# Side-chain changes in a minibinder against a TetR regulatory protein

The target, a TetR regulatory protein from Actinomycetes: MRVDARRNRDRLVAVATAVIAEHGPAASLNEIAQRAGVGAGTLYRHFPTRESLLLEVFTTRIETLCERARELAQSRSPGDALTAWLEAFLQHCLTDRGLAETIMKAPPGADLDCAAKLHTAGADLVARAQQAGVVRTGLEVEDILQLTIGIALAADGPGRAKRLLSFAFDGLRA

The starting binder, 66 residues long: KPTPYERRLLIYAFLQYFKYSFLNGGGDEDEARKLFRRFKRFAKRFLDDDDDFDFDFEDFLDFLLR

The predicted pose of the binder on its target:
Amino acid sequence: MRVDARRNRDRLVAVATAVIAEHGPAASLNEIAQRAGVGAGTLYRHFPTRESLLLEVFTTRIETLCERARELAQSRSPGDALTAWLEAFLQHCLTDRGLAETIMKAPPGADLDCAAKLHTAGADLVARAQQAGVVRTGLEVEDILQLTIGIALAADGPGRAKRLLSFAFDGLRA
Amino acid sequence: KPTPYERRLLIYAFLQYFKYSFLNGGGDEDEARKLFRRFKRFAKRFLDDDDDFDFDFEDFLDFLLR
Repeated sequence: MRVDARRNRDRLVAVATAVIAEHGPAASLNEIAQRAGVGAGTLYRHFPTRESLLLEVFTTRIETLCERARELAQSRSPGDALTAWLEAFLQHCLTDRGLAETIMKAPPGADLDCAAKLHTAGADLVARAQQAGVVRTGLEVEDILQLTIGIALAADGPGRAKRLLSFAFDGLRA
Repeated sequence: KPTPYERRLLIYAFLQYFKYSFLNGGGDEDEARKLFRRFKRFAKRFLDDDDDFDFDFEDFLDFLLR
């Protein structure tokens, strides 16, 4: 891959991430190209569909979540780390409902690299919380993650989603 | 404690995941029974004292097929 082509692609993803964070998932592809300093043709060559760009934005957010999980594991008690991480995950799902639905609807397994990364990060935090005796044993991390996505999609607003997640935390406690 | 409405939203939130997992898994009764066992195990751990939660396999299957 040529260095300048990879640089343009990374720039497009970074700009798309920022624009979607500011204006939501309906952000204009033309606006993204304009803010990235590339032509519309260049955008289309890298991302032939809106969906292909959104999936890349989602991958970037999941990688950020995985890094956040490592940071929280280093800086917080196991229970607080899991709670803070699930709140961050909930916020991503609320911001990017279309991608949250895509993850929920995806076939089980490792077909999506981002789903596998998310599962690994969550499993580590859950295991630490279980080892510390603050979270019940016998829970599967996939169910906890999918409940969090389901809350984001079912709630009638961010305040409701936050309350529902806090009730889910009550169910996680040892 | 969650209100009865909030309990229904939690159950519904989790059921949506199982509906899409069912459709992706081919949508047959064997898949539905596997998912129901997983749903019950999960729901039992998150529902406090709810003796009124009487959600059997036929209720679950009806939800999946809507």

The site is mostly helical, with a hydrophobic stretch formed by target Leu147, Ile151, Leu164, Phe167 and Ala168. Around it lie the target's basic Arg160 and Arg163, its acidic Asp143, and a patch at Met104. The binder lays helix 1 across this surface, while helix 2 contributes Arg38, Phe42 and Phe46.

None of these binders was made or assayed; structures and outcomes alike are computed.

## Pro2→Leu + Phe42→Leu + Phe46→Leu

For this mutant, predicted affinity falls relative to the starting design, and no reliable pose emerges. Pro2 originally rests on target Phe167, and both phenylalanines cover target Leu147. The smaller leucines may fill that surface less well, though losing the proline could also matter.

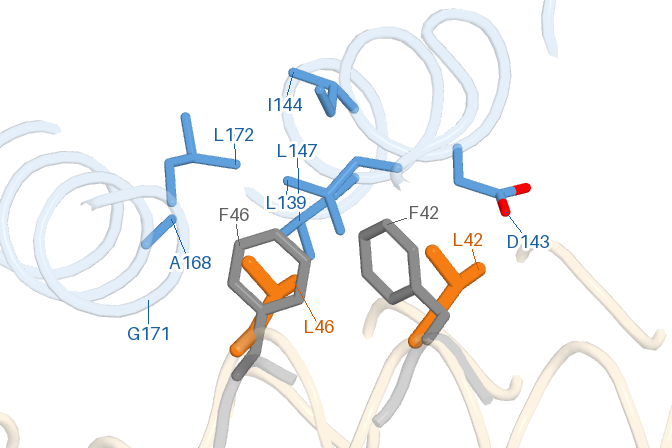
Phe42→Leu and Phe46→Leu on the earlier pose near target Leu147 and Ala168, with old side chains gray, new ones orange and target residues blue. Dashes in these pictures mark polar contacts in a single prediction; the discussion ignores those that don't recur across predictions.

## Tyr5→Glu + Glu6→Ala + Phe42→Tyr

Following these changes, modelled affinity decreases. Ala6 gives up the salt bridges to target Arg160 and Arg163, and Glu5 loses the tyrosine's packing against that same Arg160. The binder shifts, and a new hydrogen bond from Tyr42 to target Gln146 apparently cannot compensate.

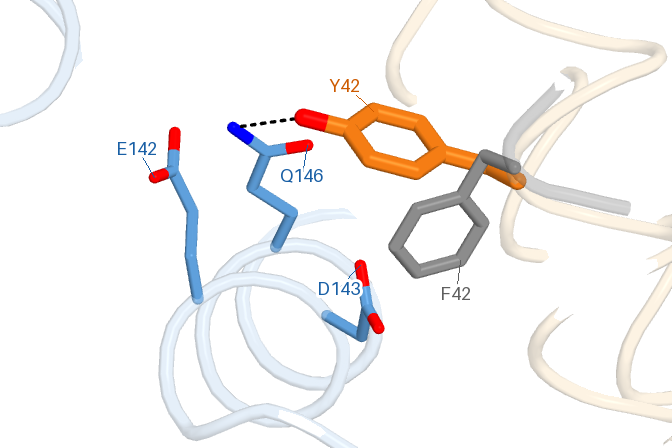
Phe42→Tyr near target Asp143 and Gln146, with the old binder superposed on the new pose.

## Lys1→Phe + Pro2→Ile

With this pair, the predicted complex weakens greatly, and the binder's placement becomes uncertain. In the starting N-terminal loop, Pro2 lies against target Phe167, which Lys1 only grazes. Proline's rigidity may be worth more here than added hydrophobic bulk.

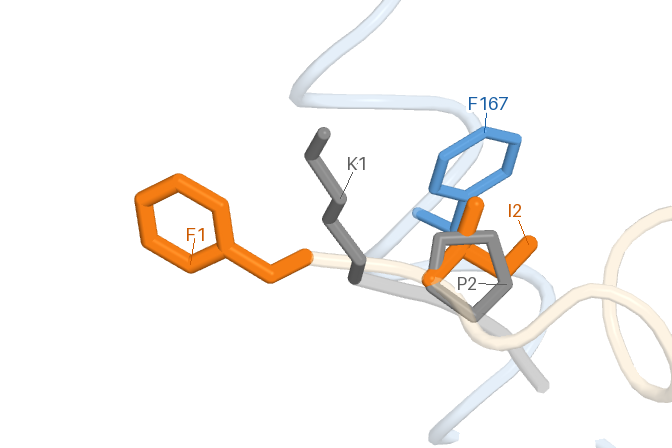
Lys1→Phe and Pro2→Ile beside target Phe167.

## Gln16→His + Arg41→Lys

With these in place, the binder is expected to bind about as well as before, and neither is kept. His16 meets target Met104 as glutamine does, and binder position 41 makes no lasting contact either way. Gains and losses elsewhere seem to cancel.

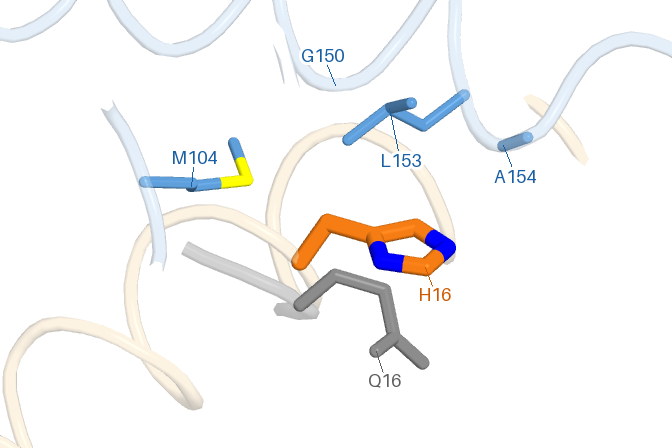
Gln16→His near target Met104, Leu153 and Ala154.

## Arg38→Glu + Arg45→Lys

This mutant is a large predicted step back, without a dependable pose. Arg38 on helix 2 pairs with target Asp143, so glutamate probably turns attraction into repulsion. Arg45 only brushes target Arg136 and Gly171, making its conservative replacement the less likely cause.

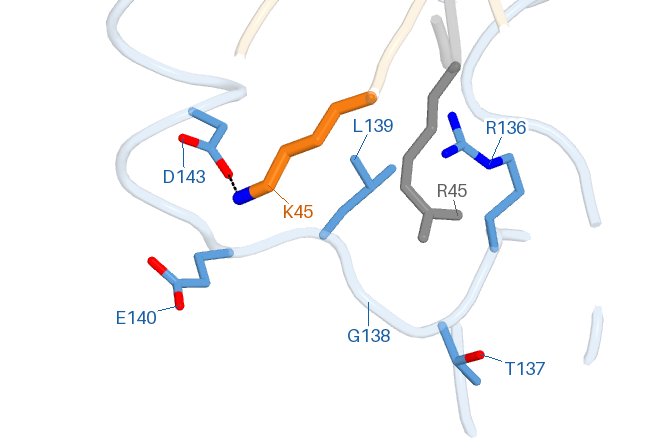
Arg45→Lys near target Arg136, Glu140 and Asp143.

## Glu6→Asp + Gln16→Arg + Arg45→Glu

These changes make little difference to predicted binding and are not carried forward. Asp6, though shorter, still bridges to target Arg160 and Arg163. Arg16 trades target Met104 for Leu153, and Glu45 gains a salt bridge to target Arg136, with no net benefit.

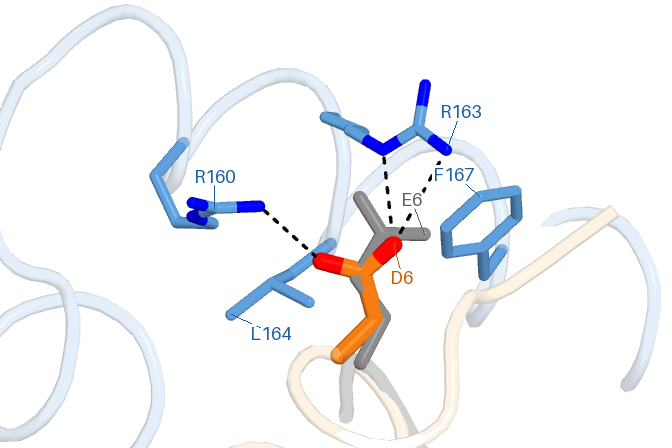
Glu6→Asp beside target Arg160, Arg163, Leu164 and Phe167.

## Leu10→Lys + Arg41→Ala

Computed affinity falls steeply for this mutant, and the binder cannot be placed reliably. Leu10 on helix 1 sits against target Ile151 and Leu164, where burying a charge should be costly. That is the likelier explanation, since Arg41 has no regular partner on the target.

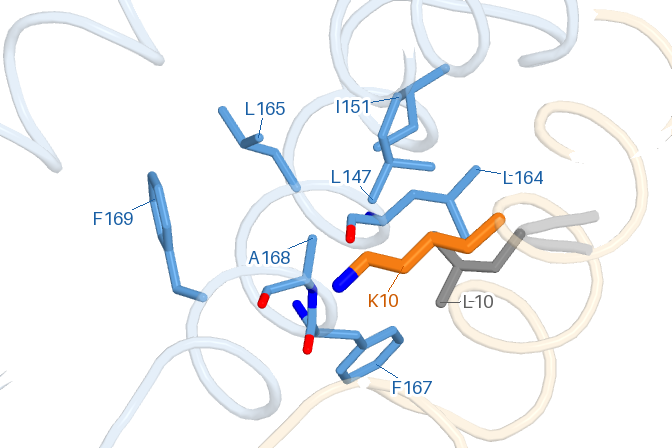
Leu10→Lys on the earlier pose, among target Leu147, Ile151 and Leu164.

## Leu9→Val + Tyr20→Phe + Asn24→Ile

After these helix 1 changes, predicted affinity decreases sharply, leaving the pose unresolved. Beforehand, Leu9 touches target Arg160 and Leu164, Tyr20 target Met104 and Lys105, and Asn24 target Pro107. Two β-branched residues may suit the helix poorly, but the three effects cannot be separated.

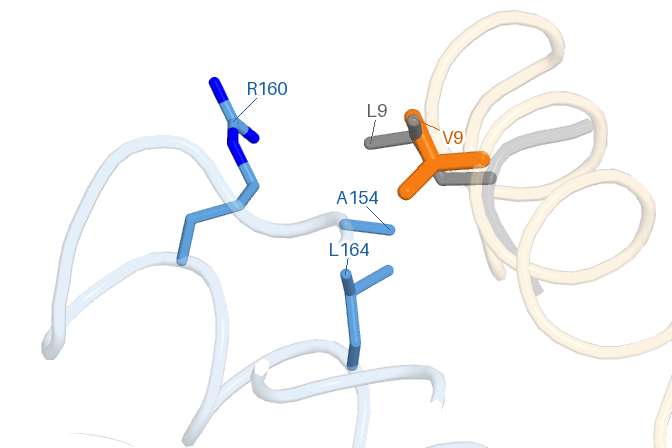
Leu9→Val near target Ala154, Arg160 and Leu164.

## Tyr5→Phe + Glu6→Ser + Leu9→Phe

The modelled complex weakens with this set, and its geometry is uncertain. All three original residues contact target Arg160. Serine cannot reproduce Glu6's salt bridges, and a ring at position 9 might crowd target Leu164.

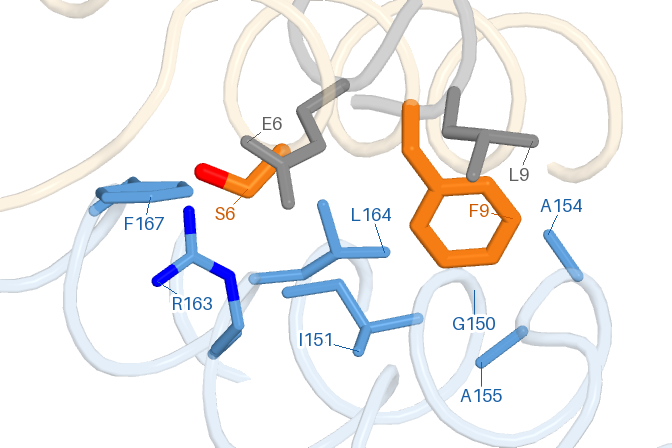
Glu6→Ser and Leu9→Phe on the earlier pose, near target Ile151, Arg163 and Leu164.

## Tyr20→Ser + Arg38→Lys + Asp48→Gly

Carrying these changes, the binder is predicted to bind better, and it replaces the start as the best design so far. Ser20 still touches target Met104 but releases Lys105, Lys38 preserves the bridge to target Asp143, and loop position 48 has no stable contact.

Elsewhere, Tyr5 and Tyr17 gain hydrogen bonds to target Asp156 and Asp143 respectively, and Tyr12 reaches target Ala154, while Phe14 and Phe42 lose some packing. A smaller residue at 20 may let helix 1 settle differently, though no single change can take the credit.

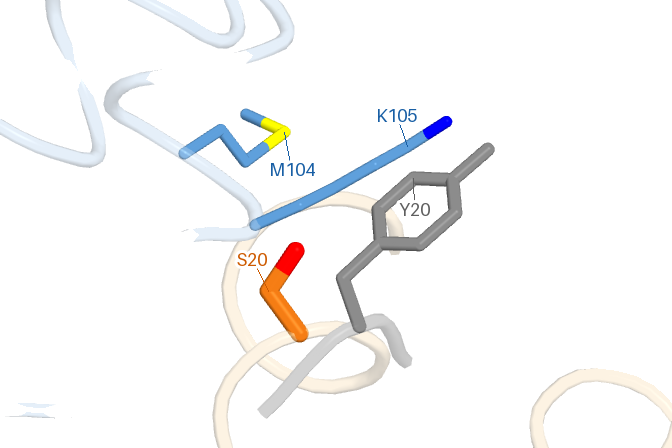
Tyr20→Ser beside target Met104 and Lys105.

## Glu6→Gln + Asn24→Leu + Leu35→Ala

The prediction is an improvement on the best design so far, and all three changes are kept. Asn24's hydrogen bond to the backbone of target Ala106 gives way to leucine packing against target Glu101, Met104 and Lys105. Gln6 abandons both arginine bridges and lies on target Phe167; position 35 still has no consistent partner.

The binder shifts, bringing Pro2 to target Asp170 and Gly171, and Leu10 to target Ala168. The new packing plausibly outweighs the lost charge pairs, so an acid at position 6 appears dispensable in this setting.

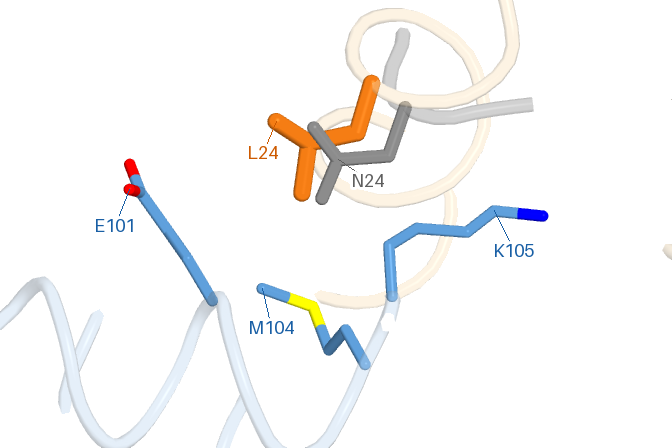
Asn24→Leu near target Glu101, Met104 and Lys105, with the old binder superposed on the new pose.

## Tyr17→Arg + Leu24→Val

For this mutant, predicted affinity falls far below the best design so far, with no convincing pose. Tyr17 lies against target Met104, Gln146 and Ile149 and hydrogen-bonds to the glutamine. Flexible, charged arginine probably replaces that ring poorly, while valine shortens the reach of position 24.

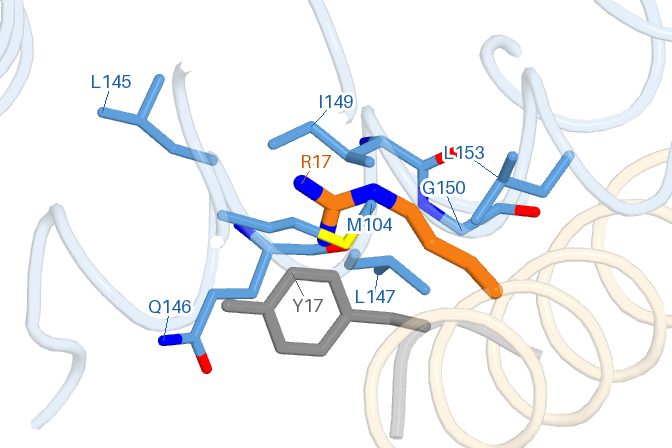
Tyr17→Arg on the earlier pose, among target Met104, Gln146 and Ile149.

## Ala13→Val + Phe14→Leu + Ser21→Asp

Modelled affinity decreases greatly following these changes, and the binding mode is unclear. Ala13 fits against target Ile151, perhaps with no room for valine. The mutant also removes Phe14's ring from target Gln146 and Leu147, and puts a charge where Ser21 skims target Met104.

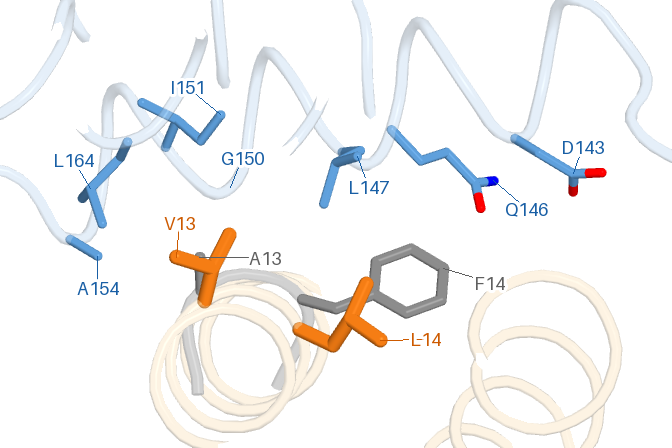
Ala13→Val and Phe14→Leu near target Gln146, Leu147 and Ile151.

## Gln6→Arg + Leu9→Gly + Phe46→Gln

Owing to this combination, the computed complex weakens severely and has no trustworthy pose. Phe46 occupies a hydrophobic pocket lined by target Leu139, Leu147, Ala168, Gly171 and Leu172, an unlikely home for glutamine. Gly9 removes the side chain that meets target Leu164 and may loosen the helix, while Arg6 could repel the target's arginines.

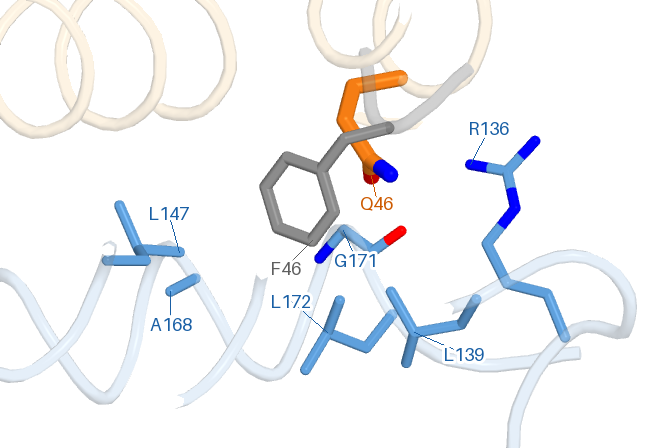
Phe46→Gln among target Leu139, Leu147, Ala168 and Leu172.

## Leu9→Glu + Leu10→Phe + Phe46→Tyr

Together these make predicted binding far worse, which the contacts do not readily explain. Glu9 gains a salt bridge to target Arg160, Phe10 retains target Phe167 and Ala168, and Tyr46 hydrogen-bonds to that alanine's backbone. However, Pro2 and Phe14 lose contacts, so extra bulk at 10 and 46 may disturb the fit.

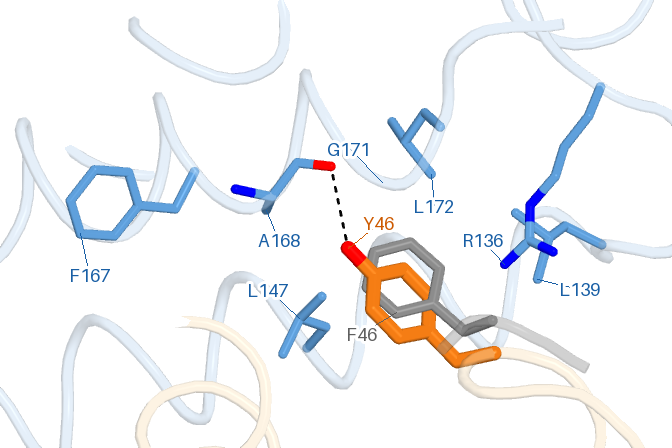
Phe46→Tyr among target Arg136, Leu147, Ala168 and Leu172.

## Ser20→Asp + Phe42→Tyr

With this pair in place, the binder is expected to bind much worse, and its position is poorly defined. Ser20 faces target Met104, which offers a carboxylate no charge partner. Phe42 lies on target Asp143 and Leu147, where a hydroxyl may be awkward; both mutants containing Tyr42 lose ground, although neither isolates it.

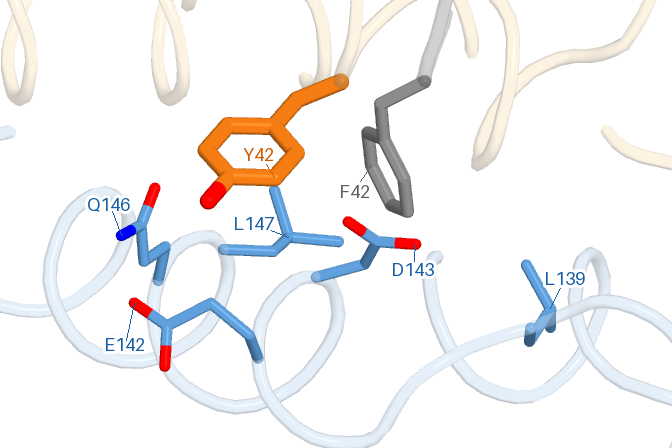
Phe42→Tyr near target Asp143, Gln146 and Leu147.

## Pro2→Tyr + Tyr17→Trp + Leu24→Met

Predicted affinity falls a long way here, although Trp17 and Met24 keep their predecessors' packing partners. Position 17 loses its hydrogen bond to target Gln146, while Tyr2 gains one to the backbone of target Ala168. Binder Phe14, Phe42 and Phe46 each lose a partner, suggesting that the larger rings unsettle the hydrophobic centre.

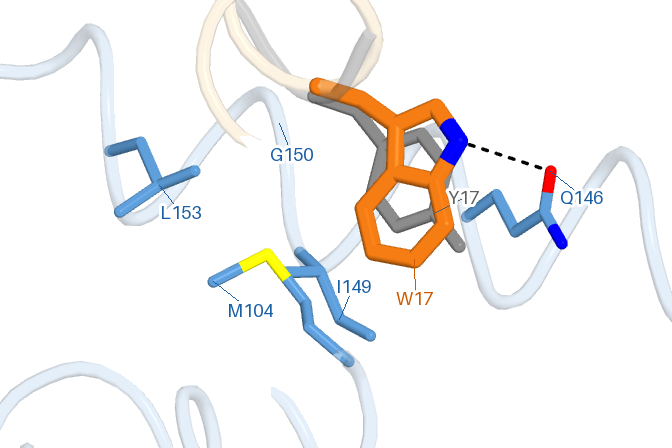
Tyr17→Trp beside target Met104, Gln146 and Ile149.

## Lys1→Leu + Tyr17→Glu

Following these changes, computed affinity decreases steeply, and no clear pose remains. Lys1 makes only glancing contact with target Asp170, so suspicion falls on position 17. Glutamate there would present a charge to target Met104 and Ile149 in place of an aromatic face.

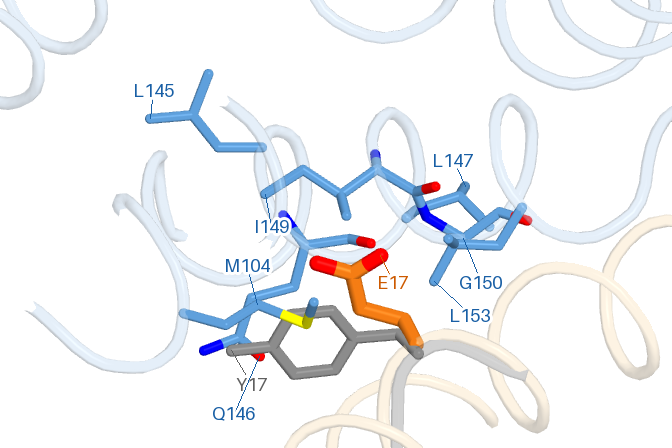
Tyr17→Glu on the earlier pose, near target Met104, Gln146 and Ile149.

## Leu9→Glu + Gly25→Asn

Owing to this pair, the predicted complex strengthens, and both changes are kept. Glu9 bridges to target Arg160 while lying against target Leu164 and Phe167. Where Gly25 hardly reaches target Lys105, Asn25 hydrogen-bonds to the backbone of target Met104 and Ala106.

Either change could drive the gain. Glu9 forms the same bridge in the much poorer mutant with Phe10 and Tyr46, which points to those companions as the likely problem there.

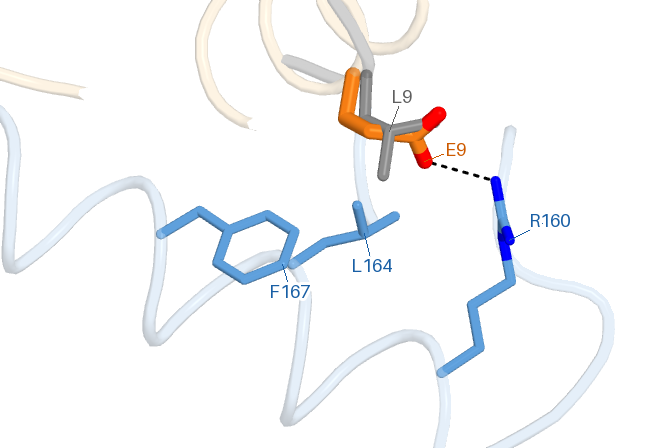
Leu9→Glu beside target Arg160, Leu164 and Phe167.

## The final design and what the target wants

The best design overall carries Glu6→Gln + Leu9→Glu + Tyr20→Ser + Asn24→Leu + Gly25→Asn + Leu35→Ala + Arg38→Lys + Asp48→Gly. It is predicted to bind far better than the start, through a confidently modelled interface.

Its sequence: KPTPYQRRELIYAFLQYFKSSFLLNGGDEDEARKAFRKFKRFAKRFLGDDDDFDFDFEDFLDFLLR

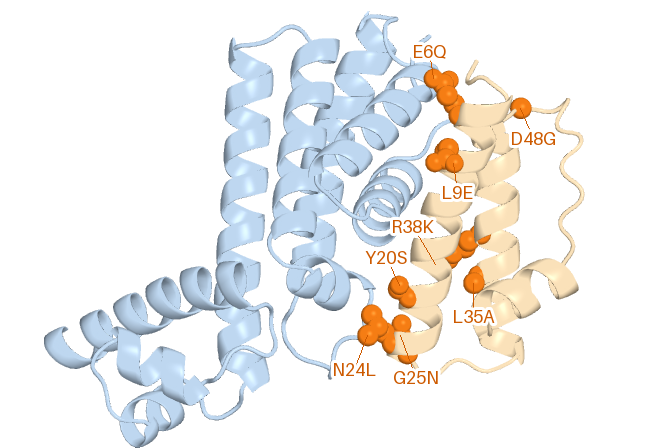
The final complex, with the target pale blue, the binder pale orange and side chains that differ from the start as orange spheres.

The predictions favor a closely fitted hydrophobic centre: binder Leu10, Phe14, Phe42 and Phe46 around target Leu147, and a small Ala13 against target Ile151. They also favor keeping Pro2 by target Gly171, and Tyr17, which combines ring packing with a hydrogen bond to target Gln146.

Around that centre, the preferred design meets the target's Met104 patch with a small Ser20, a hydrophobic Leu24 and a hydrogen-bonding Asn25. Its charges are complementary, with binder Glu9, Lys38 and Arg45 pairing with target Arg160, Glu142 and Asp143 respectively in the final model.

Since every mutant combines changes, rules for single positions remain inferences. With that caution, the predictions disfavor charges at binder positions 10, 17 and 20, an acid at 38, larger side chains at 2, 10, 13 and 17, and smaller or more polar substitutes for the three interface phenylalanines.